Q: A loop proline, next to a phenylalanine, marks this site on a nuclear transport factor 2 family protein from Actinomycetes.

The target sequence is MNTSYAPYEPALLPDAVTRYLQRSGENPDREAVASAFATDAVVEDAGSTYTGVSEIRDWIAGSSAEYTYTTTHIGQQQIGDAEWIVVGHLEGDFPGGTVDLRFHFTLEGDRIRSLVIAP

The starting 70-residue minibinder is NPETEEEREYRRLLEGLKGRGFTQLEAAILFQVWRSDGRDPGAVRELAETGKTPRMREKAREFLEVLEAQ

Co-folded model of the target and the binder:
């Protein structure tokens, strides 16, 4: 049996995670998203690494909205005391029309210390 | 949780994509198109030729180069 995710229930997620999930995406609220991260946080995205508030802020601002899409969060799993995976289902005008992405968060206190995004 | 074969495959692909300017969505989309076509480059090649935007065509082409190099 493959590990299954629990239903998406944002009330059970850390505030920093929901702040990221609700404010990121196609048209991010850059300040709100950046505020969810620890000052020494690391984001891994498509083989690139962004470290610290300045680089992460640039990463958020540099995201291209080439496609129009919606995101539905369809699952979550706590895999450690401060580790969470949330699954986002994207549907839009990109090739294939849909894709599921896993957002793997590690927290430090009430902030995100690392985030890895992958299908 | 232990890494699945698909996760390992994606991570290996990302090593080849490093430095080419892919966004996570672009890489994930093309990975899914390739995997859904039975790991046959045909659907990705079609995107490289007829994709909706110049950027999608460019990224599909670069994705093919990485697939062929592995």
């Amino acid at each position: 049996m493959n590990t299954s995710y629990a239903p998406y229930e944002p009330a059970l997620l850390p505030d920093a995670v929901t702040r990221y999930l609700q404010r990121s995406g196609e048209n991010p609220d850059r300040e709100a998203v950046a505020s969810a991260f620890a000052t020494d946080a690391v984001v891994e995205d498509a083989g690139s690494t962004y470290t610290g508030v300045s680089e992460i802020r640039d990463w958020i601002a540099g995201s291209s909205a080439e496609y129009t899409y919606t995101t539905t969060h369809i699952g979550q799993q706590q895999i450690g005391d401060a580790e969470w995976i949330v699954v986002g289902h994207l549907e839009g005008d990109f090739p294939g029309g849909t894709v599921d992405l896993r957002f793997h968060f590690t927290l430090e206190g009430d902030r995100i210390r690392s985030l890895v995004i992958a299908p | 949780n232990p890494e699945t074969e698909e996760e390992r495959e994606y991570r290996r692909l990302l090593e080849g994509l490093k430095g080419r300017g892919f966004t996570q969505l672009e890489a994930a989309i093309l990975f899914q198109v390739w995997r859904s076509d039975g790991r046959d480059p045909g659907a990705v090649r079609e995107l490289a030729e007829t994709g909706k935007t110049p950027r999608m065509r460019e990224k599909a082409r670069e994705f093919l180069e990485v697939l062929e190099a592995q």

How do they meet?

A: The binder's second helix lies against that proline, P95, and the target's F94, Y67, Y69 and P119. Its first helix reaches target A46, G47 and R102. All structures and binding effects here are computed, and none is measured.

Q: What does the binder substitution K18R do?

A: The design ranks level with the start, which remains the current lead. Either positively charged side chain only grazes target G47 from this loop position.

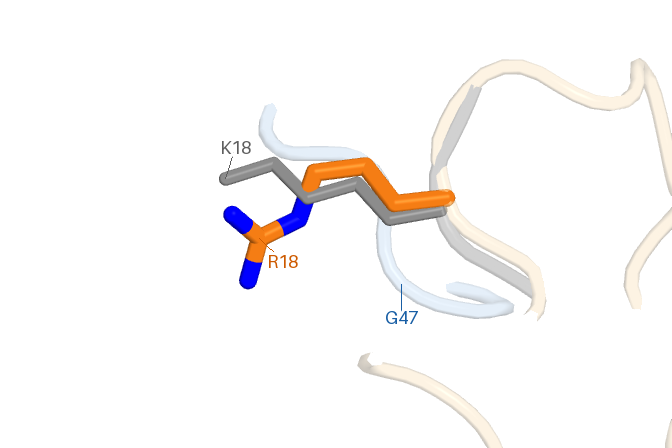
K18R near target G47, with the old side chain gray, the new one orange and target residues blue. Dashes in these pictures mark polar contacts in a single prediction; only those that persist from model to model count as bonds in the text.

Q: And V33H+D40S?

A: This design ranks higher and becomes the current lead. In helix 2, valine only brushes target P95, whereas histidine rests against it, and binder L25 gains contact with target F94. Loop residue 40 makes no lasting target contact either way. A flat ring against proline is plausibly useful, but neither substitution can be credited alone.

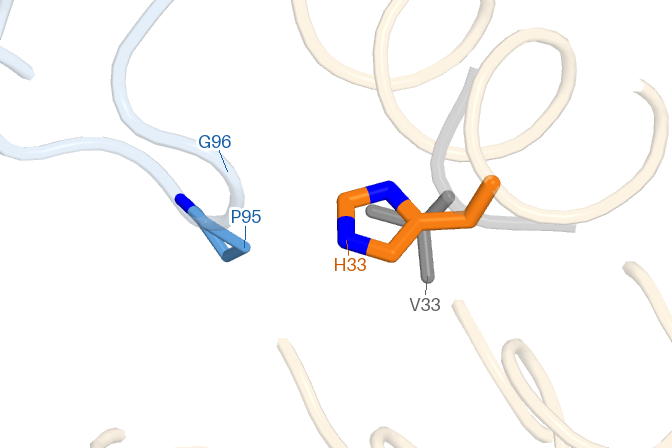
V33H with target P95 and G96.

Q: What about D37N?

A: It is inferior by the score and is dropped. Neither side chain at this helix 2 position holds onto the target. Binder I29 gains target Y67, but L25 loses target F94 and H33 loses target P95, so removing the charge may act indirectly.

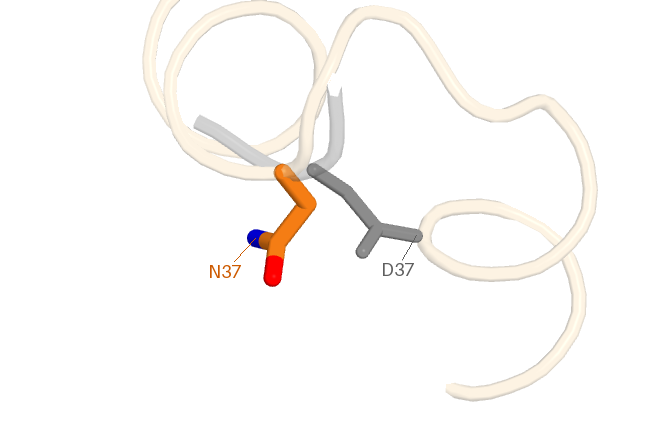
D37N, with no target residue close enough to draw.

Q: How does Q32L fare?

A: The ranking hardly moves, so Q32 stays. In helix 2, glutamine hydrogen-bonds to the backbone of target T98 and touches V99. Leucine gives up the bond, keeps V99 and adds target P119, apparently an even trade.

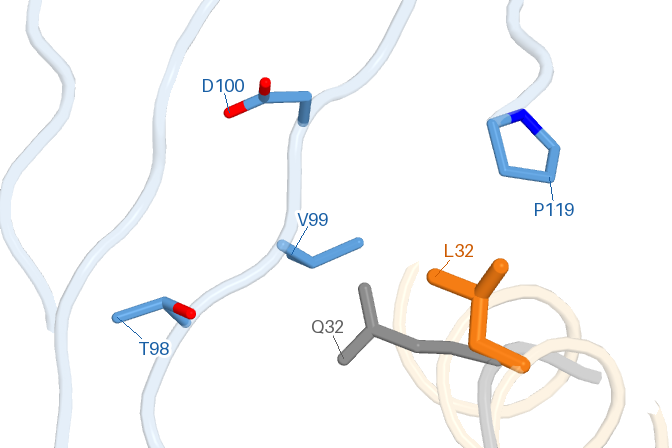
Q32L with target T98, V99 and P119.

Q: What comes of I29R+M56Q?

A: The pair ranks lower and is discarded. In helix 2, I29 lies against target F94 and P95; arginine instead reaches G96 and hydrogen-bonds to the T98 backbone. Residue 56, in helix 4, keeps target P95. The binder shifts, and its Q32 loses its own bond to T98. Polar side chains may suit this nonpolar patch poorly, though their effects cannot be separated.

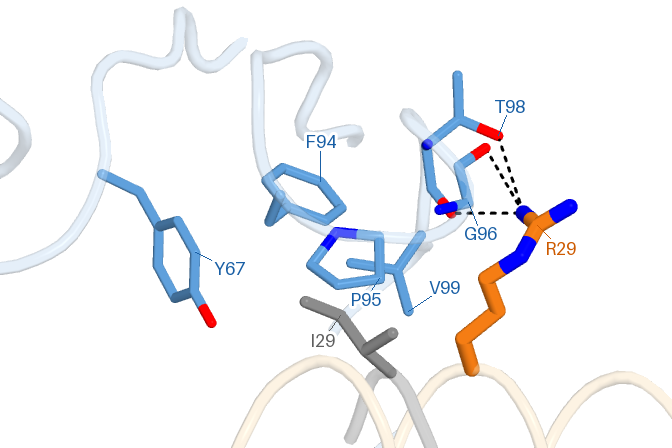
I29R with target F94, P95, G96 and T98.

Q: And L14V?

A: Superior by the score, it joins the current lead. Like leucine, valine contacts target A46 and G47 from helix 1, and binder K18 now settles against G47. A shorter side chain may fit this loop more easily.

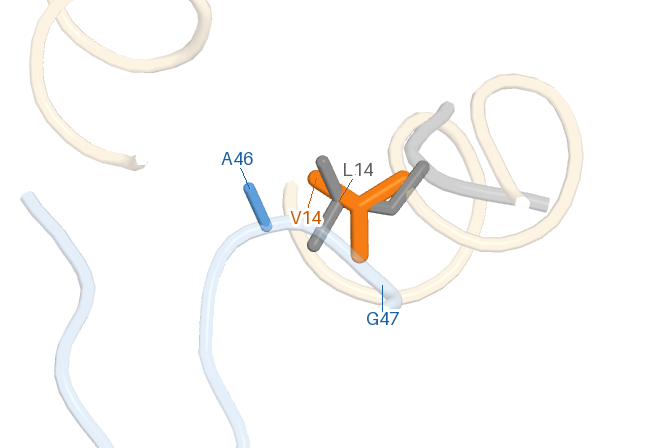
L14V with target A46 and G47.

Q: What happens with L25T+M56F?

A: The design ranks far lower, and neither is kept. From helix 2, L25 touches target Y67, Y69 and F94; threonine retains only F94. Phenylalanine at 56 still meets target P95, but binder I29 and H33 lose it. Either substitution could be responsible.

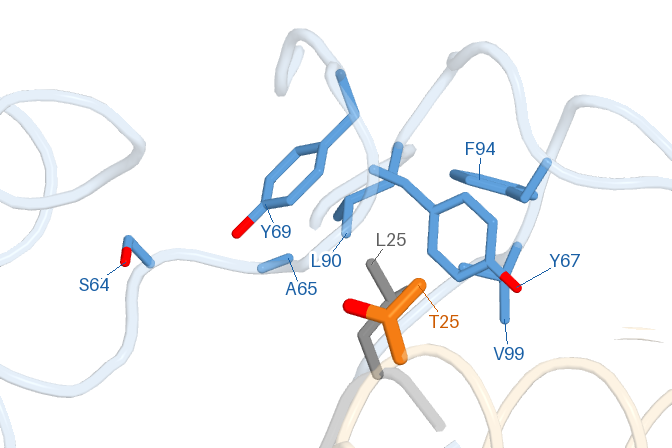
L25T with target Y67, Y69 and F94.

Q: And L25T alone?

A: It too ranks far lower and is dropped. Of those aromatic target residues, threonine keeps only Y67, and binder E7 loses its salt bridge to target R102. L25T thus suffices for a large drop, probably because threonine is too short and polar to fill the aromatic cluster.

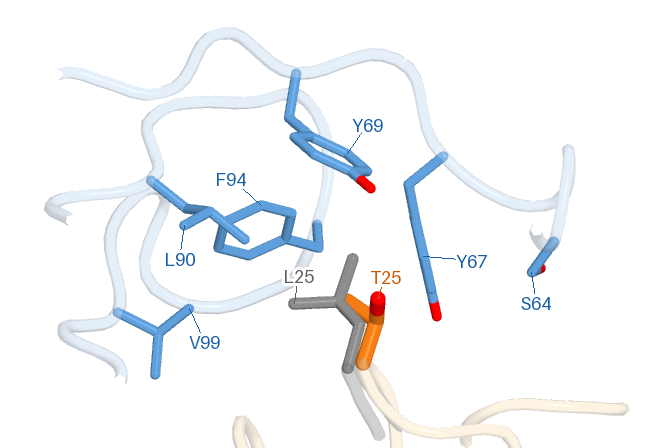
L25T with target Y67, Y69 and F94.

Q: How about H33I?

A: Isoleucine is inferior by the score, so histidine stays. Both touch target P95, leaving the difference unexplained by contacts. A ring may match proline better than a branched side chain does.

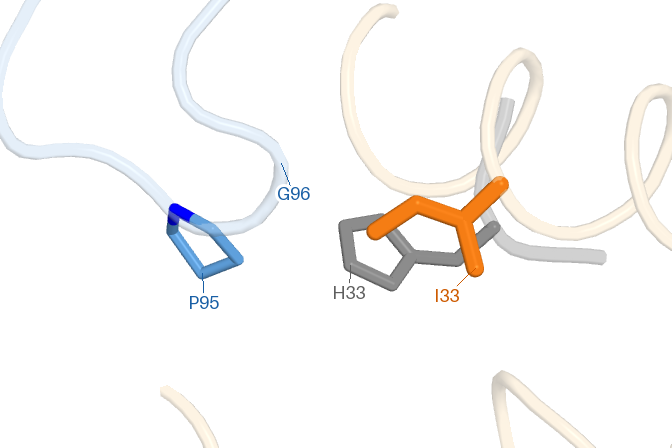
H33I with target P95 and G96.

Q: What does Q24E do?

A: It ties with the current lead, which stands. Q24, in helix 2, touches target D45, L101 and I117. Glutamate loses L101 and brings a negative charge near D45, yet the prediction tolerates both.

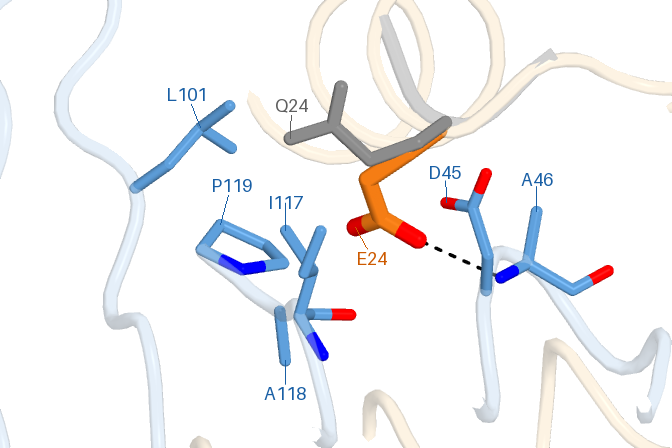
Q24E with target D45, L101 and I117.

Q: And F22S?

A: That design ranks much lower and is set aside. This loop phenylalanine only skims target A46, and serine skims D45 and A46, so direct contacts explain little. The ring may instead support the binder's own fold.

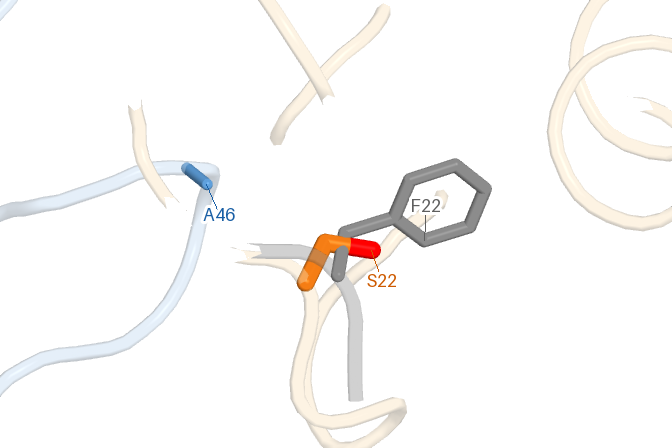
F22S with target A46.

Q: What about L47N?

A: By the score it is far inferior, so L47 stays. Both residues reach target P95 from helix 3, so no lost contact accounts for it. A polar amide probably suits the proline, or the binder's neighboring core, less well than leucine.

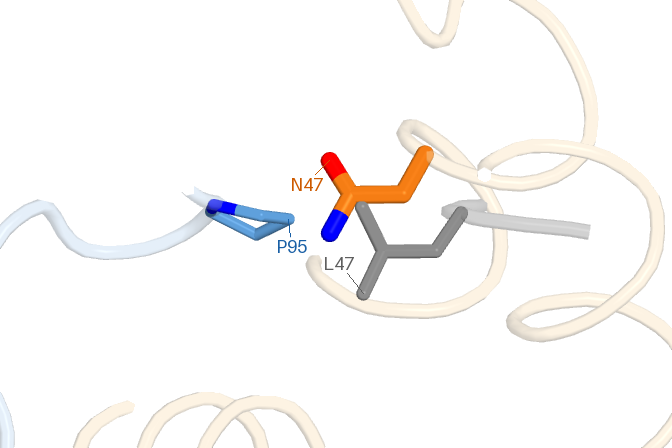
L47N with target P95.

Q: How does N1K+Q24N do?

A: It ranks about the same and is not carried forward. The binder's first residue touches target I79 either way. N24 loses target L101 but hydrogen-bonds to D45, while binder L25 loses target Y67. The new bonding brings no evident net gain.

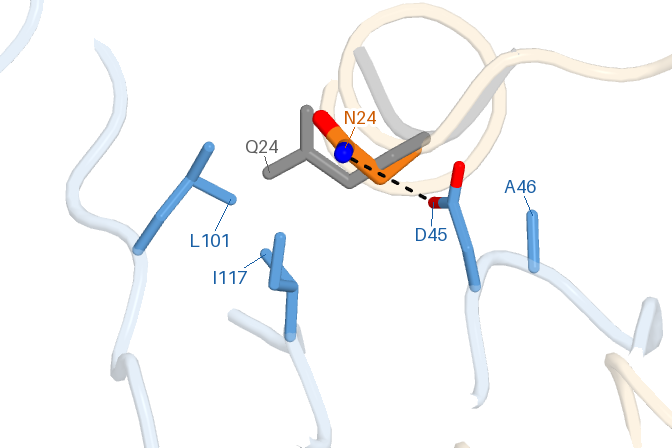
Q24N with target D45, L101 and I117.

Q: What does D37N do now that the current lead has V14?

A: Again it ranks lower and is dropped. Residue 37 still has no stable target contact, binder I29 again gains target Y67, and H33 again loses target P95. The aspartate may help position that end of helix 2.

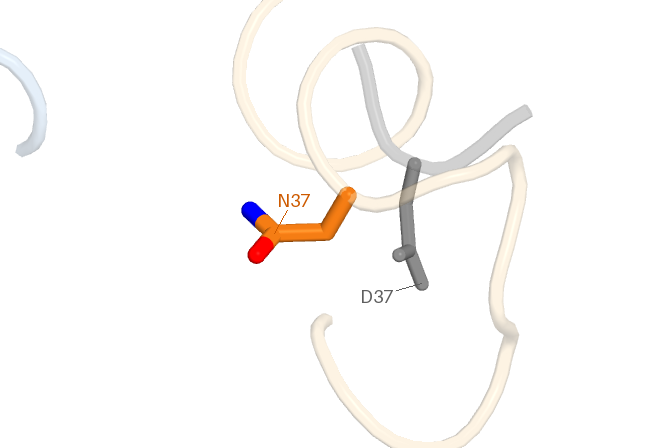
D37N, with no target residue in drawing range.

Q: And Y10K?

A: The design is far inferior by the score, and Y10 stays. Tyrosine in helix 1 lies against target A118 and P119. Lysine hydrogen-bonds to the P119 backbone but puts a positive charge near target R102, whose salt bridge with binder E7 disappears. Lost ring packing and repulsion probably both contribute.

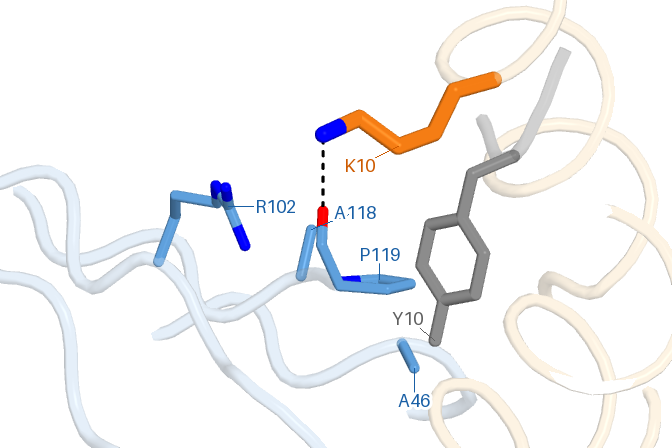
Y10K with target R102, A118 and P119.

Q: What about V14A?

A: Alanine ranks higher and enters the current lead. It only grazes target A46 and G47, where valine makes fuller contact. Since leucine to valine also helps, this spot seems to reward reduced bulk, perhaps because the target loop leaves little room.

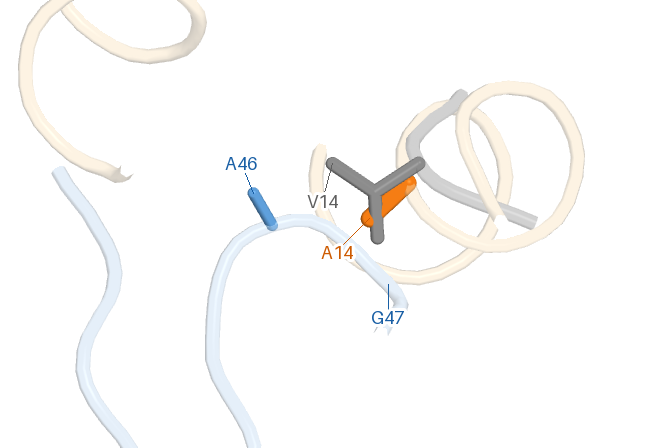
V14A with target A46 and G47.

Q: And Q24P?

A: The ranking is essentially unchanged, so glutamine stays. Proline keeps target D45 and loses L101 and I117, suggesting those contacts matter little. Its place near the start of helix 2 may make the rigid ring tolerable.

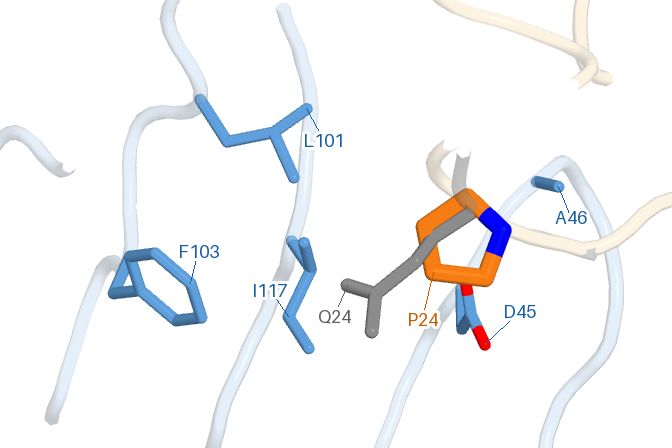
Q24P with target D45, L101 and I117.

Q: Which design is best overall?

A: The one carrying L14A+V33H+D40S relative to the start. It ranks far higher than the starting design, and its interface is predicted with confidence.

Its sequence is NPETEEEREYRRLAEGLKGRGFTQLEAAILFQHWRSDGRSPGAVRELAETGKTPRMREKAREFLEVLEAQ

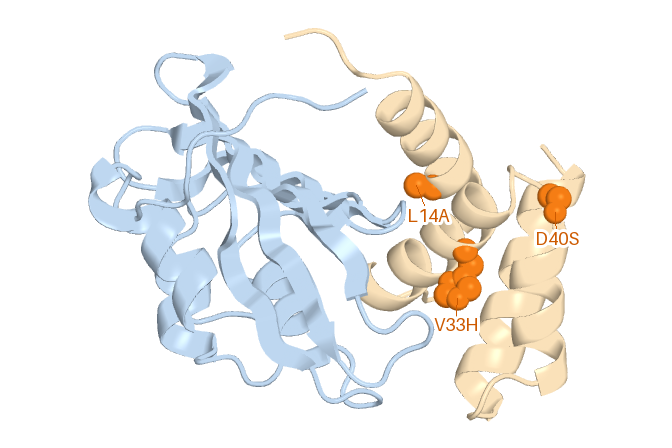
The final complex, with the target pale blue, the binder pale orange and side chains that differ from the start as orange spheres.

Q: What does this target want from a binder?

A: The predictions favor nonpolar cover for its aromatic rings and prolines: binder L25 against target Y67, Y69 and F94, and binder L47 and H33 against target P95, probably supported by I29 and M56. On the other flank they favor binder Y10 against target A118 and P119, with E7 paired to target R102, and a small residue at binder position 14 facing target A46 and G47.

Binder positions 18, 24 and 32 tolerate the substitutions tried, and extra hydrogen bonds alone promise little. The predictions argue against polar replacements at binder positions 25 and 47, lysine at 10 and isoleucine at 33. They also favor keeping binder F22 and D37, although these make little or no contact with the target.